Q: The target is an Hpt domain-containing protein from Sphingobacteriaceae: MSTENEIIIDLTYLRDVASDNTEFMIEMIDIFLAQTPGYVEQLTTAVDQKDWSKMAELSHKIKPTMSFMGVESAKNTLGEIETKSRNQEDYEGIVAEFDKMKETFKMIFIKLEEKKIELIALG

The starting binder is a 124-residue nanobody: AVQLQASGGGFVQPGGSLRLSCAASGFTFRYYAMGWFRQAPGKEREFVSYIGPNGFPTYYEDSVKGRFTISRDNSKNTVYLQMNSLRAEDTATYYCAAGDPFEVSTDEEDYDYWGQGTQVTVSS

A model of the two together, with the target as the first chain:
């Protein structure tokens, strides 16, 4: 079951940093949901323009956010895009990996909204 | 335009207290972690304290733990540094900075926006 939503997101780190503070966890999820679509849009533009420098810079900037939220697949993909972009290699692979990551984000956003609702109910 | 305006510095005797304020505008304050840094004459700027966007987590450089307290009021777009039991070695220009909330960092290069600083002088 490699595509299960629970495999996509691991909130263990967020819970540890928050010391189980539900309001903090909700706020960090809100910030992620508010900012990430814009970052994905900027990276989409960089990929479409084959802008190696921007692809590397944006991938590097977004990666810690994915680590924080426990989205390992996105973190790994951004790491690969960053490396390939700095080496200016495998543009077609970058496009394929990025397109797959954008589909994963649709699921990530849905799951994070669900987790936020769960946290609000527990609060 | 982004602005971080630090204030509250001054001249104080050892053992005294000061409260620094840093008022922010031009960005969504509650989405940012805030930090304080300081720079003594002839020295490199060094990390002092960090506070996450909703007031948590907090983190302090070892030499200020137990003496300094960072706080923030998101309704006023302001971060504070309460400095107690001040020592001569705390003399510096103090800077507030705003950075990405998803990475706790003591490295000044990880902060996006910087204030102009406020002078703290601790002397007999």
């Amino acid at each position: 079951m490699s595509t299960e939503n629970e495999i996509i997101i691991d909130l263990t780190y967020l819970r540890d940093v928050a010391s189980d503070n539900t309001e903090f966890m909700i706020e960090m999820i809100d910030i992620f949901l508010a900012q990430t679509p814009g970052y994905v849009e900027q990276l989409t533009t960089a990929v479409d323009q084959k802008d190696w420098s921007k692809m590397a810079e944006l991938s590097h900037k977004i990666k810690p956010t994915m680590s924080f939220m426990g989205v390992e697949s996105a973190k790994n993909t951004l790491g690969e895009i960053e490396t390939k972009s700095r080496n200016q290699e495998d543009y077609e692979g970058i496009v394929a990996e990025f397109d797959k990551m954008k589909e994963t984000f649709k699921m990530i956003f849905i799951k994070l909204e669900e987790k936020k609702i769960e946290l609000i109910a527990l609060g | 335009a982004v602005q971080l305006q630090a204030s509250g510095g001054g001249f104080v005797q050892p053992g005294g207290s000061l409260r620094l304020s840093c008022a922010a505008s031009g960005f969504t304050f509650r989405y940012y972690a805030m930090g304080w840094f300081r720079q003594a004459p002839g020295k490199e700027r060094e990390f002092v304290s960090y506070i996450g966007p909703n007031g948590f987590p907090t983190y302090y450089e070892d030499s200020v733990k137990g003496r300094f307290t960072i706080s923030r009021d998101n309704s006023k777009n302001t971060v504070y540094l309460q400095m107690n039991s001040l020592r001569a070695e705390d003399t510096a220009t103090y800077y507030c900075a705003a950075g990405d909330p998803f990475e706790v960092s003591t490295d000044e290069e990880d902060y996006d926006y910087w204030g102009q600083g406020t002078q703290v002088t601790v002397s007999s």

How does it sit on the target?

A: Nothing here comes from an assay; every structure and effect on binding is a prediction. Numbering is sequential along each chain, with no antibody scheme.

The binder covers a largely helical, hydrophobic surface. In CDR3, Phe102 packs against target Met28, Ile31, Phe32, Thr65 and Phe68, Pro101 against target Met28 and Ile31, and Glu103 against target Pro64. In CDR2, Asn54 meets target Phe24, and Phe56 meets target Val17. In CDR1, Tyr31 rests on target Ile31, while Arg30 forms a salt bridge with target Glu27.

Q: Does p.Pro53Met + p.Asp100Tyr + p.Phe102Ile weaken the predicted interaction?

A: Yes, it weakens it, so the starting design stays. The candidate cannot be placed reliably on the target. Binder Pro53 and Asp100 make only glancing contact, so losing the Phe102 ring is a plausible cause, though the edits cannot be separated.

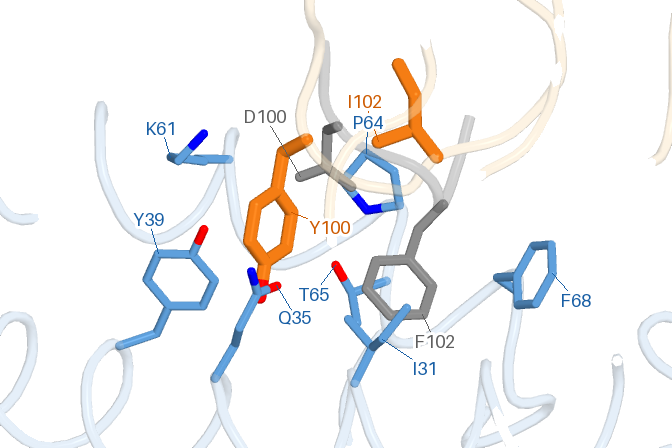
Edits p.Phe102Ile and p.Asp100Tyr are overlaid on the earlier pose, old side chains gray and new ones orange, with target residues including Ile31, Lys61 and Phe68 in blue. Dashes in these pictures mark polar contacts in a single prediction; the text goes by what most predictions agree on, which may be fewer bonds.

Q: Is the p.Asn54Phe candidate expected to bind more tightly than the starting design?

A: Yes, more tightly, and it becomes the best design so far. Asparagine at this CDR2 position touches only target Phe24, whereas phenylalanine also reaches Glu27, Met28 and Ile31. A large ring probably suits this mostly nonpolar patch better than a small amide.

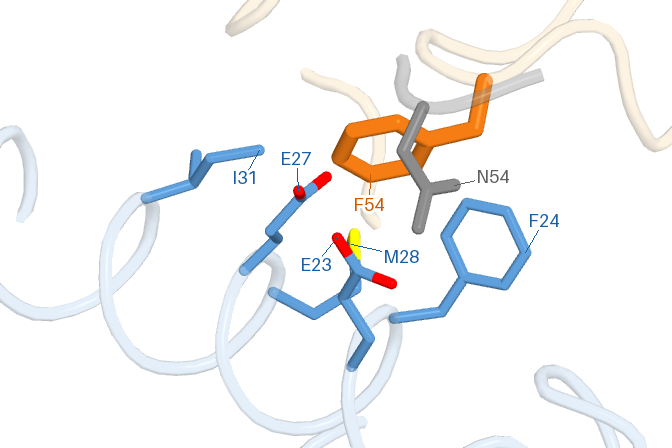
Edit p.Asn54Phe is shown with target Phe24, Glu27, Met28 and Ile31.

Q: Is p.Pro53Phe favourable or unfavourable for binding?

A: Favourable in the prediction, and it is kept. Proline in CDR2 only grazes target Met28, while phenylalanine lies against target Phe24, Glu27, Met28 and Ile31, apparently filling unused space. Binder Phe54 also gains contact with target Glu23, and binder Phe102 with target Met69.

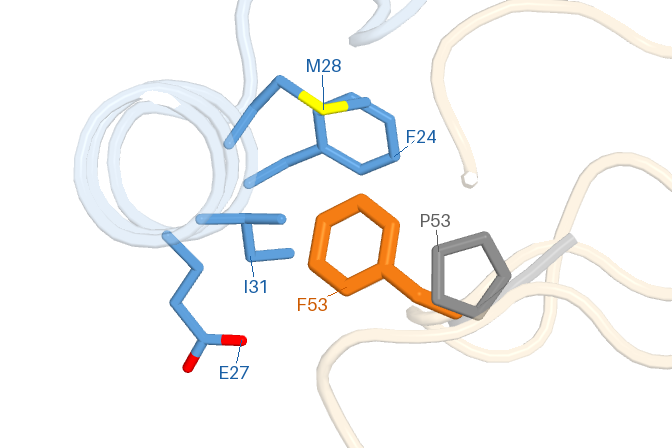
Edit p.Pro53Phe is shown with target Phe24, Glu27, Met28 and Ile31.

Q: Could p.Phe53Leu boost binding?

A: No, predicted binding falls sharply, so binder Phe53 stays. Of the ring's partners, leucine keeps only target Met28, and binder Phe54 loses target Glu23. Hydrophobicity alone seems insufficient without the ring's breadth.

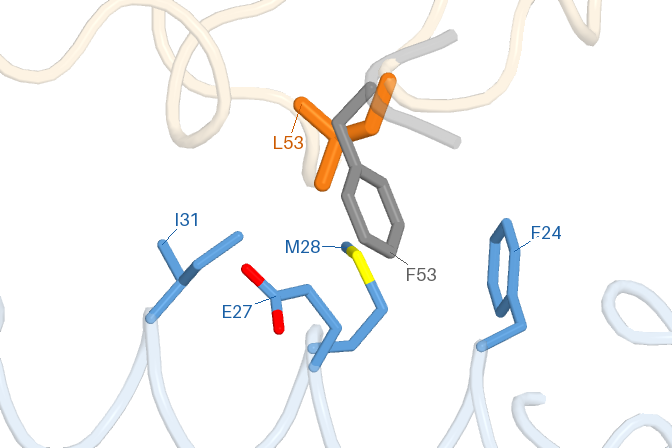
Edit p.Phe53Leu is shown with target Phe24, Glu27, Met28 and Ile31.

Q: Suppose someone swaps in p.Phe56Tyr + p.Gly99Ala. Is that an upgrade?

A: Yes, a predicted upgrade, and both edits carry forward. Binder Phe56 by now rests on target Phe24. Tyrosine keeps that contact, packs against target Ala18 and hydrogen-bonds to its backbone, as the added hydroxyl allows. Binder Pro57 also picks up target Val17. Position 99 in CDR3 has no stable contact either way, but may still contribute.

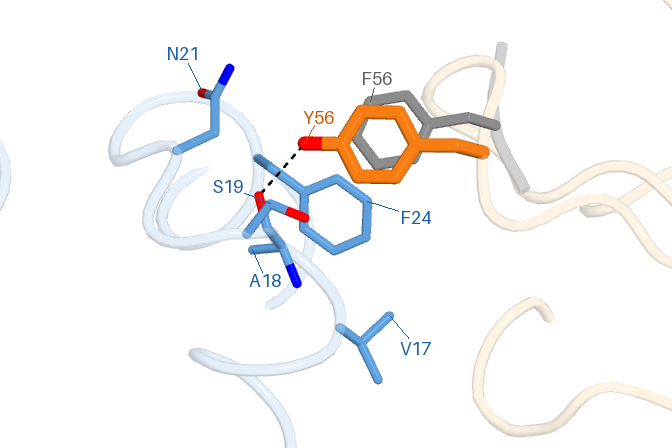
Edit p.Phe56Tyr is shown with target Val17, Ala18 and Phe24.

Q: Is the p.Thr106Ser candidate a stronger binder?

A: No, it is predicted to bind about as well, and is not kept. Neither side chain at this CDR3 position holds a target contact, so the lost methyl group probably matters little.

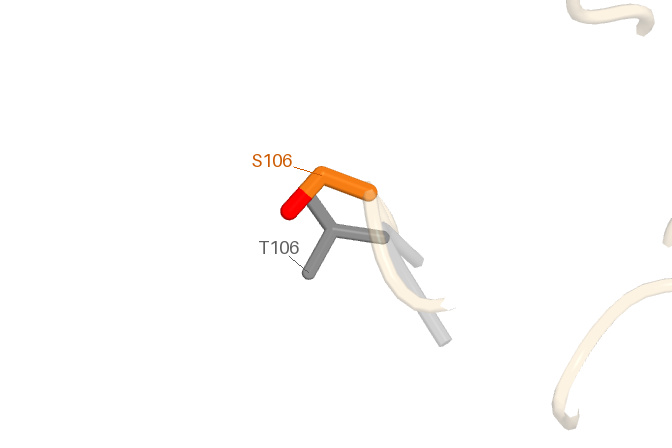
Edit p.Thr106Ser is shown with no target residue nearby.

Q: Does p.Tyr56Leu + p.Asp100Glu + p.Phe102Gly + p.Glu103Asp weaken the interaction?

A: Yes, the modelled interaction is far weaker, and the edits are dropped. No dependable pose emerges. Glycine removes the binder's Phe102 ring, and leucine lacks the Tyr56 hydroxyl. Lengthening binder Asp100 could also disturb its present hydrogen bond to target Tyr39 and salt bridge with target Lys61.

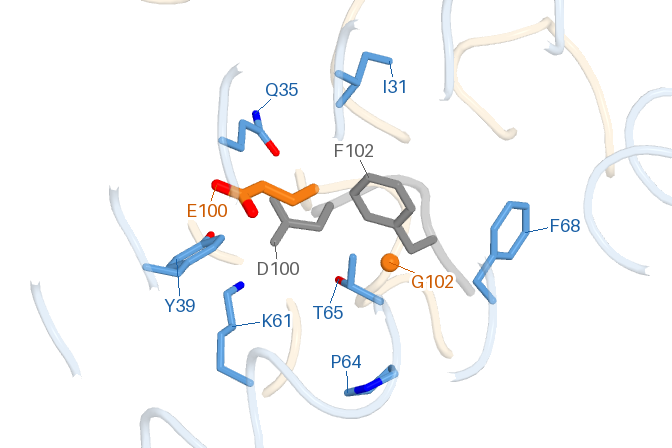
Edits p.Phe102Gly and p.Asp100Glu are overlaid on the earlier pose beside target Ile31, Tyr39, Lys61 and Phe68.

Q: Does the p.Pro101Ile + p.Asp112Gln candidate bind more tightly than the best design so far?

A: No, it is predicted to bind far less tightly and is set aside. Its placement is uncertain. In CDR3, it gives up a rigid proline against target Met28 and Ile31, and a negative charge paired with target Lys61. Either loss could matter.

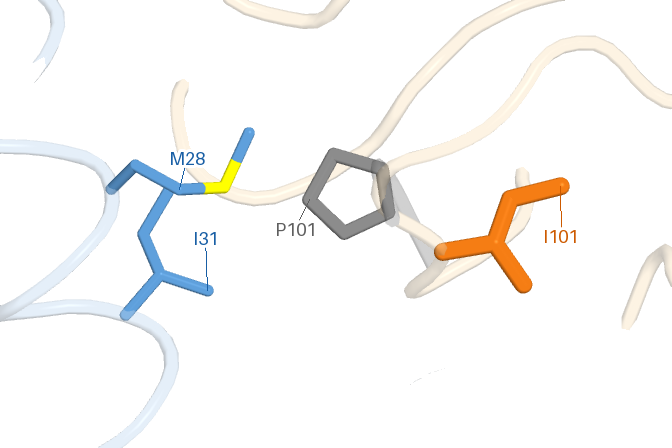
Edit p.Pro101Ile is overlaid on the earlier pose beside target Met28 and Ile31.

Q: Is p.Phe54Arg favourable or unfavourable?

A: Strongly unfavourable for computed binding, so binder Phe54 stays. Its ring now lies against target Asn21, Glu23 and Phe24. Arginine keeps target Phe24 and forms a salt bridge with target Glu27, but binder Asp100 loses its bridge to target Lys61, and binder Pro101 loses target Met28 and Ile31. The new charge pair apparently cannot repay those losses.

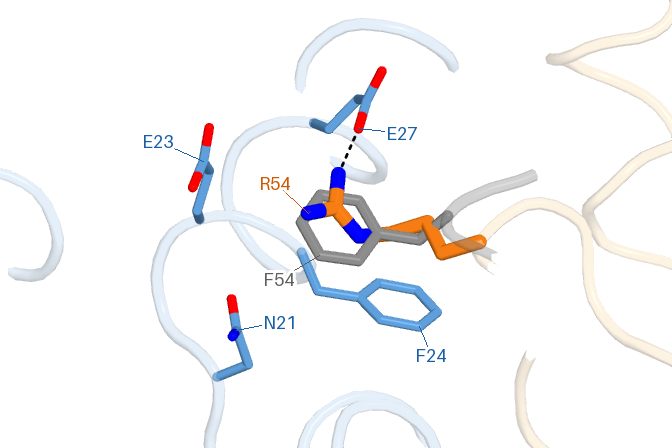
Edit p.Phe54Arg is shown with target Asn21, Glu23, Phe24 and Glu27.

Q: Could p.Tyr31Arg + p.Phe53Met + p.Phe102Tyr boost binding?

A: No, predicted binding drops steeply, and the candidate is discarded. All the replaced binder rings touch target Ile31, and a hydroxyl at binder position 102 may fit its nonpolar surroundings poorly. Without a trustworthy pose or separate edits, the cause stays open.

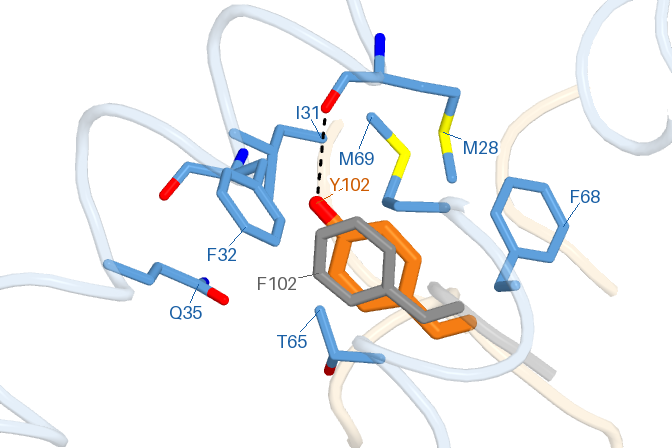
Edit p.Phe102Tyr is shown with target Met28, Ile31, Phe32 and Phe68.

Q: Suppose p.Phe53Pro + p.Phe54His goes in. Is that an upgrade?

A: No, a large predicted downgrade, so both phenylalanines remain. Proline again only brushes target Met28. Histidine touches target Phe24 and Glu27 but misses Asn21 and Glu23, and binder Pro57 loses target Val17. Thinner CDR2 packing is the likely explanation.

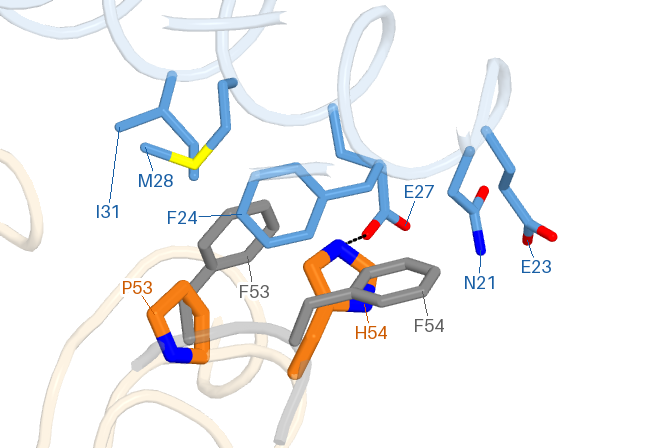
Edits p.Phe53Pro and p.Phe54His are shown with target Glu23, Phe24, Glu27 and Met28.

Q: Is the p.Phe54Val + p.Asp100Tyr + p.Phe102Glu candidate a stronger binder?

A: No, it is computed to be much weaker and goes no further. It has no convincing pose. Glutamate would put a charge into the hydrophobic site of binder Phe102, valine offers less surface to target Phe24, and tyrosine cannot form a salt bridge with target Lys61. Any of these may contribute.

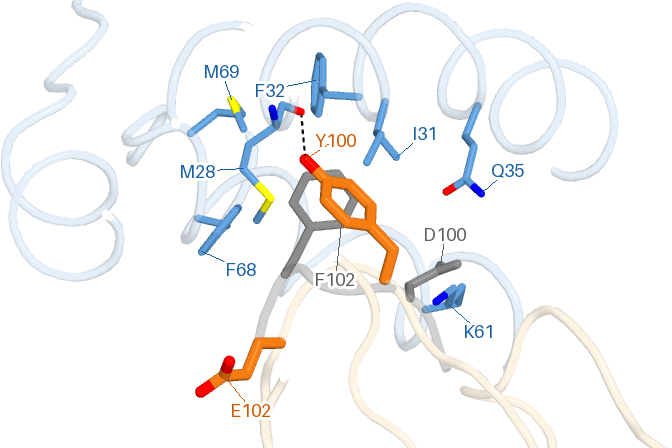
Edits p.Asp100Tyr and p.Phe102Glu are shown with target Met28, Phe32, Lys61 and Phe68.

Q: Does p.Tyr31Arg + p.Tyr32Ser + p.Glu103Asp + p.Ser105Thr weaken the interaction?

A: No, the predicted interaction tightens, making this the best design so far. In CDR1, Arg31 keeps tyrosine's contact with target Ile31 and adds a salt bridge to target Glu27, while Ser32 gives up a faint touch on target Gln35. In CDR3, Asp103 still meets target Pro64, and position 105 remains without a stable partner.

Binder Asp100 trades its bridge with target Lys61 for a hydrogen bond to target Gln35, and binder Phe53 loses target Ile31. The arginine's charge pairing may explain the gain, but it is not tested alone.

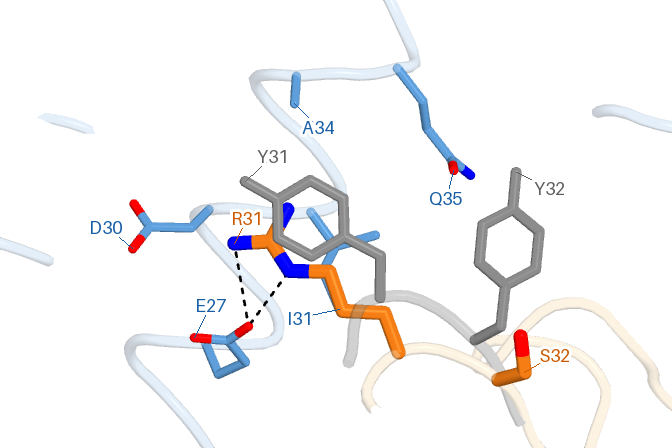
Edits p.Tyr31Arg and p.Tyr32Ser are shown with target Glu27, Ile31 and Gln35.

Q: Does the p.Val104Leu candidate bind more tightly than the best design so far?

A: No, about as tightly in the model, so it is not adopted. Valine in CDR3 rests on target Phe68, while the longer leucine only skims target Val17 and Phe68.

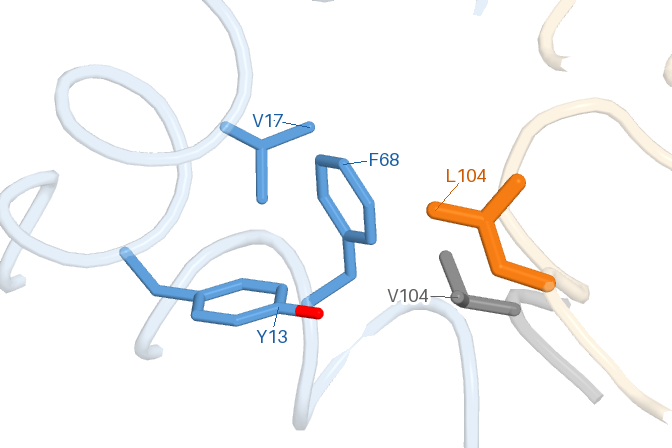
Edit p.Val104Leu is shown with target Tyr13, Val17 and Phe68.

Q: Is p.Ala33Thr favourable or unfavourable?

A: Strongly unfavourable in the prediction, so alanine stays. Neither residue at this CDR1 position engages the target steadily, and binder Asp110 even gains a hydrogen bond to target His60. The contacts do not explain this result.

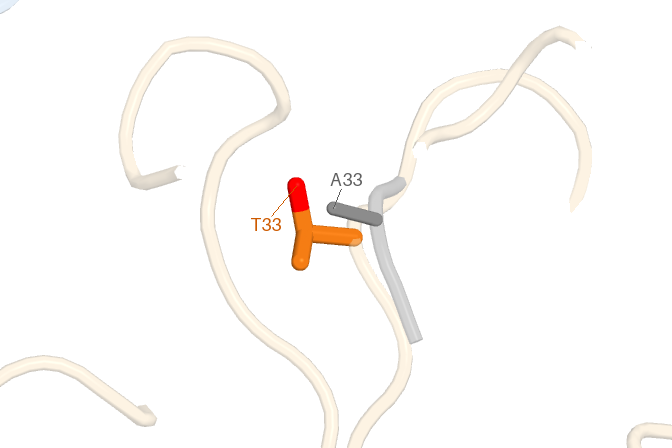
Edit p.Ala33Thr is shown with no target residue nearby.

Q: Could p.Thr106Ser boost binding in the current design?

A: No, predicted binding stays level, and threonine remains. This binder position again has no lasting target contact with either side chain.

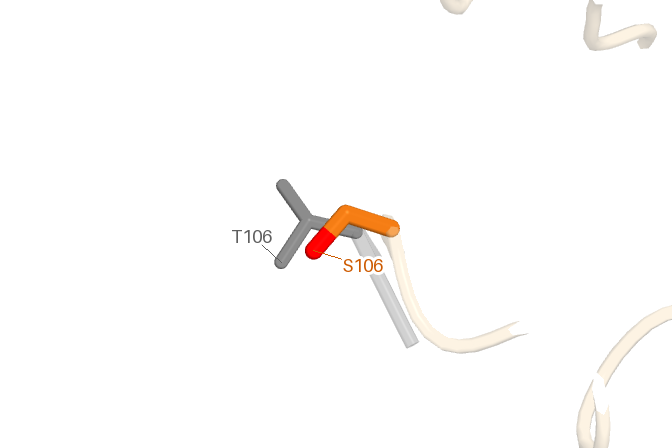
Edit p.Thr106Ser is shown with no target residue close enough to draw.

Q: Suppose someone swaps in p.Asp100Ser + p.Val104Leu + p.Asp107Arg. Is that an upgrade?

A: Yes, a predicted upgrade, and these CDR3 edits are kept. Ser100 gives up the hydrogen bond to target Gln35 and only grazes target Lys61. Leu104 packs against target Val17 as well as Phe68, and binder Phe53 regains target Ile31. Binder position 107 has no steady contact before or after. Since leucine alone looks neutral, the gain seems to need at least one accompanying edit.

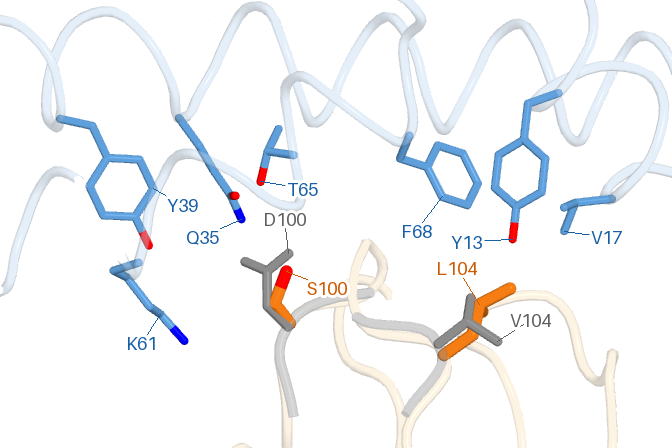
Edits p.Val104Leu and p.Asp100Ser are shown with target Val17, Gln35, Lys61 and Phe68.

Q: Which design is best overall?

A: That last candidate, with a confidently modelled interface and far better predicted binding than the start: AVQLQASGGGFVQPGGSLRLSCAASGFTFRRSAMGWFRQAPGKEREFVSYIGFFGYPTYYEDSVKGRFTISRDNSKNTVYLQMNSLRAEDTATYYCAAASPFDLTTREEDYDYWGQGTQVTVSS

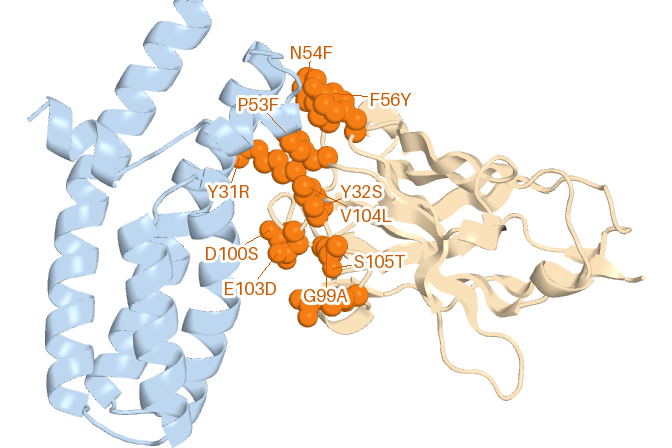
The whole complex has the target in pale blue and the binder in pale orange, with side chains changed from the start as orange spheres.

Q: What does this target want from a binder?

A: The predictions favour an aromatic core: binder Phe53 and Phe54 around target Phe24, and binder Phe102, beside Pro101, on the patch around target Met28, Ile31, Phe32 and Phe68. Around that core, the best design has Tyr56 hydrogen-bonding to the backbone of target Ala18, Leu104 covering target Val17 and Phe68, Arg30 and Arg31 pairing with target Glu27, and Asp112 pairing with target Lys61.

They argue against smaller side chains at binder position 53, trading the ring at 54 for arginine, and threonine at 33. Every candidate altering binder Pro101 or Phe102 also fares worse, though always alongside other edits. Polar contacts look most useful where they add to the hydrophobic core and leave its rings in place.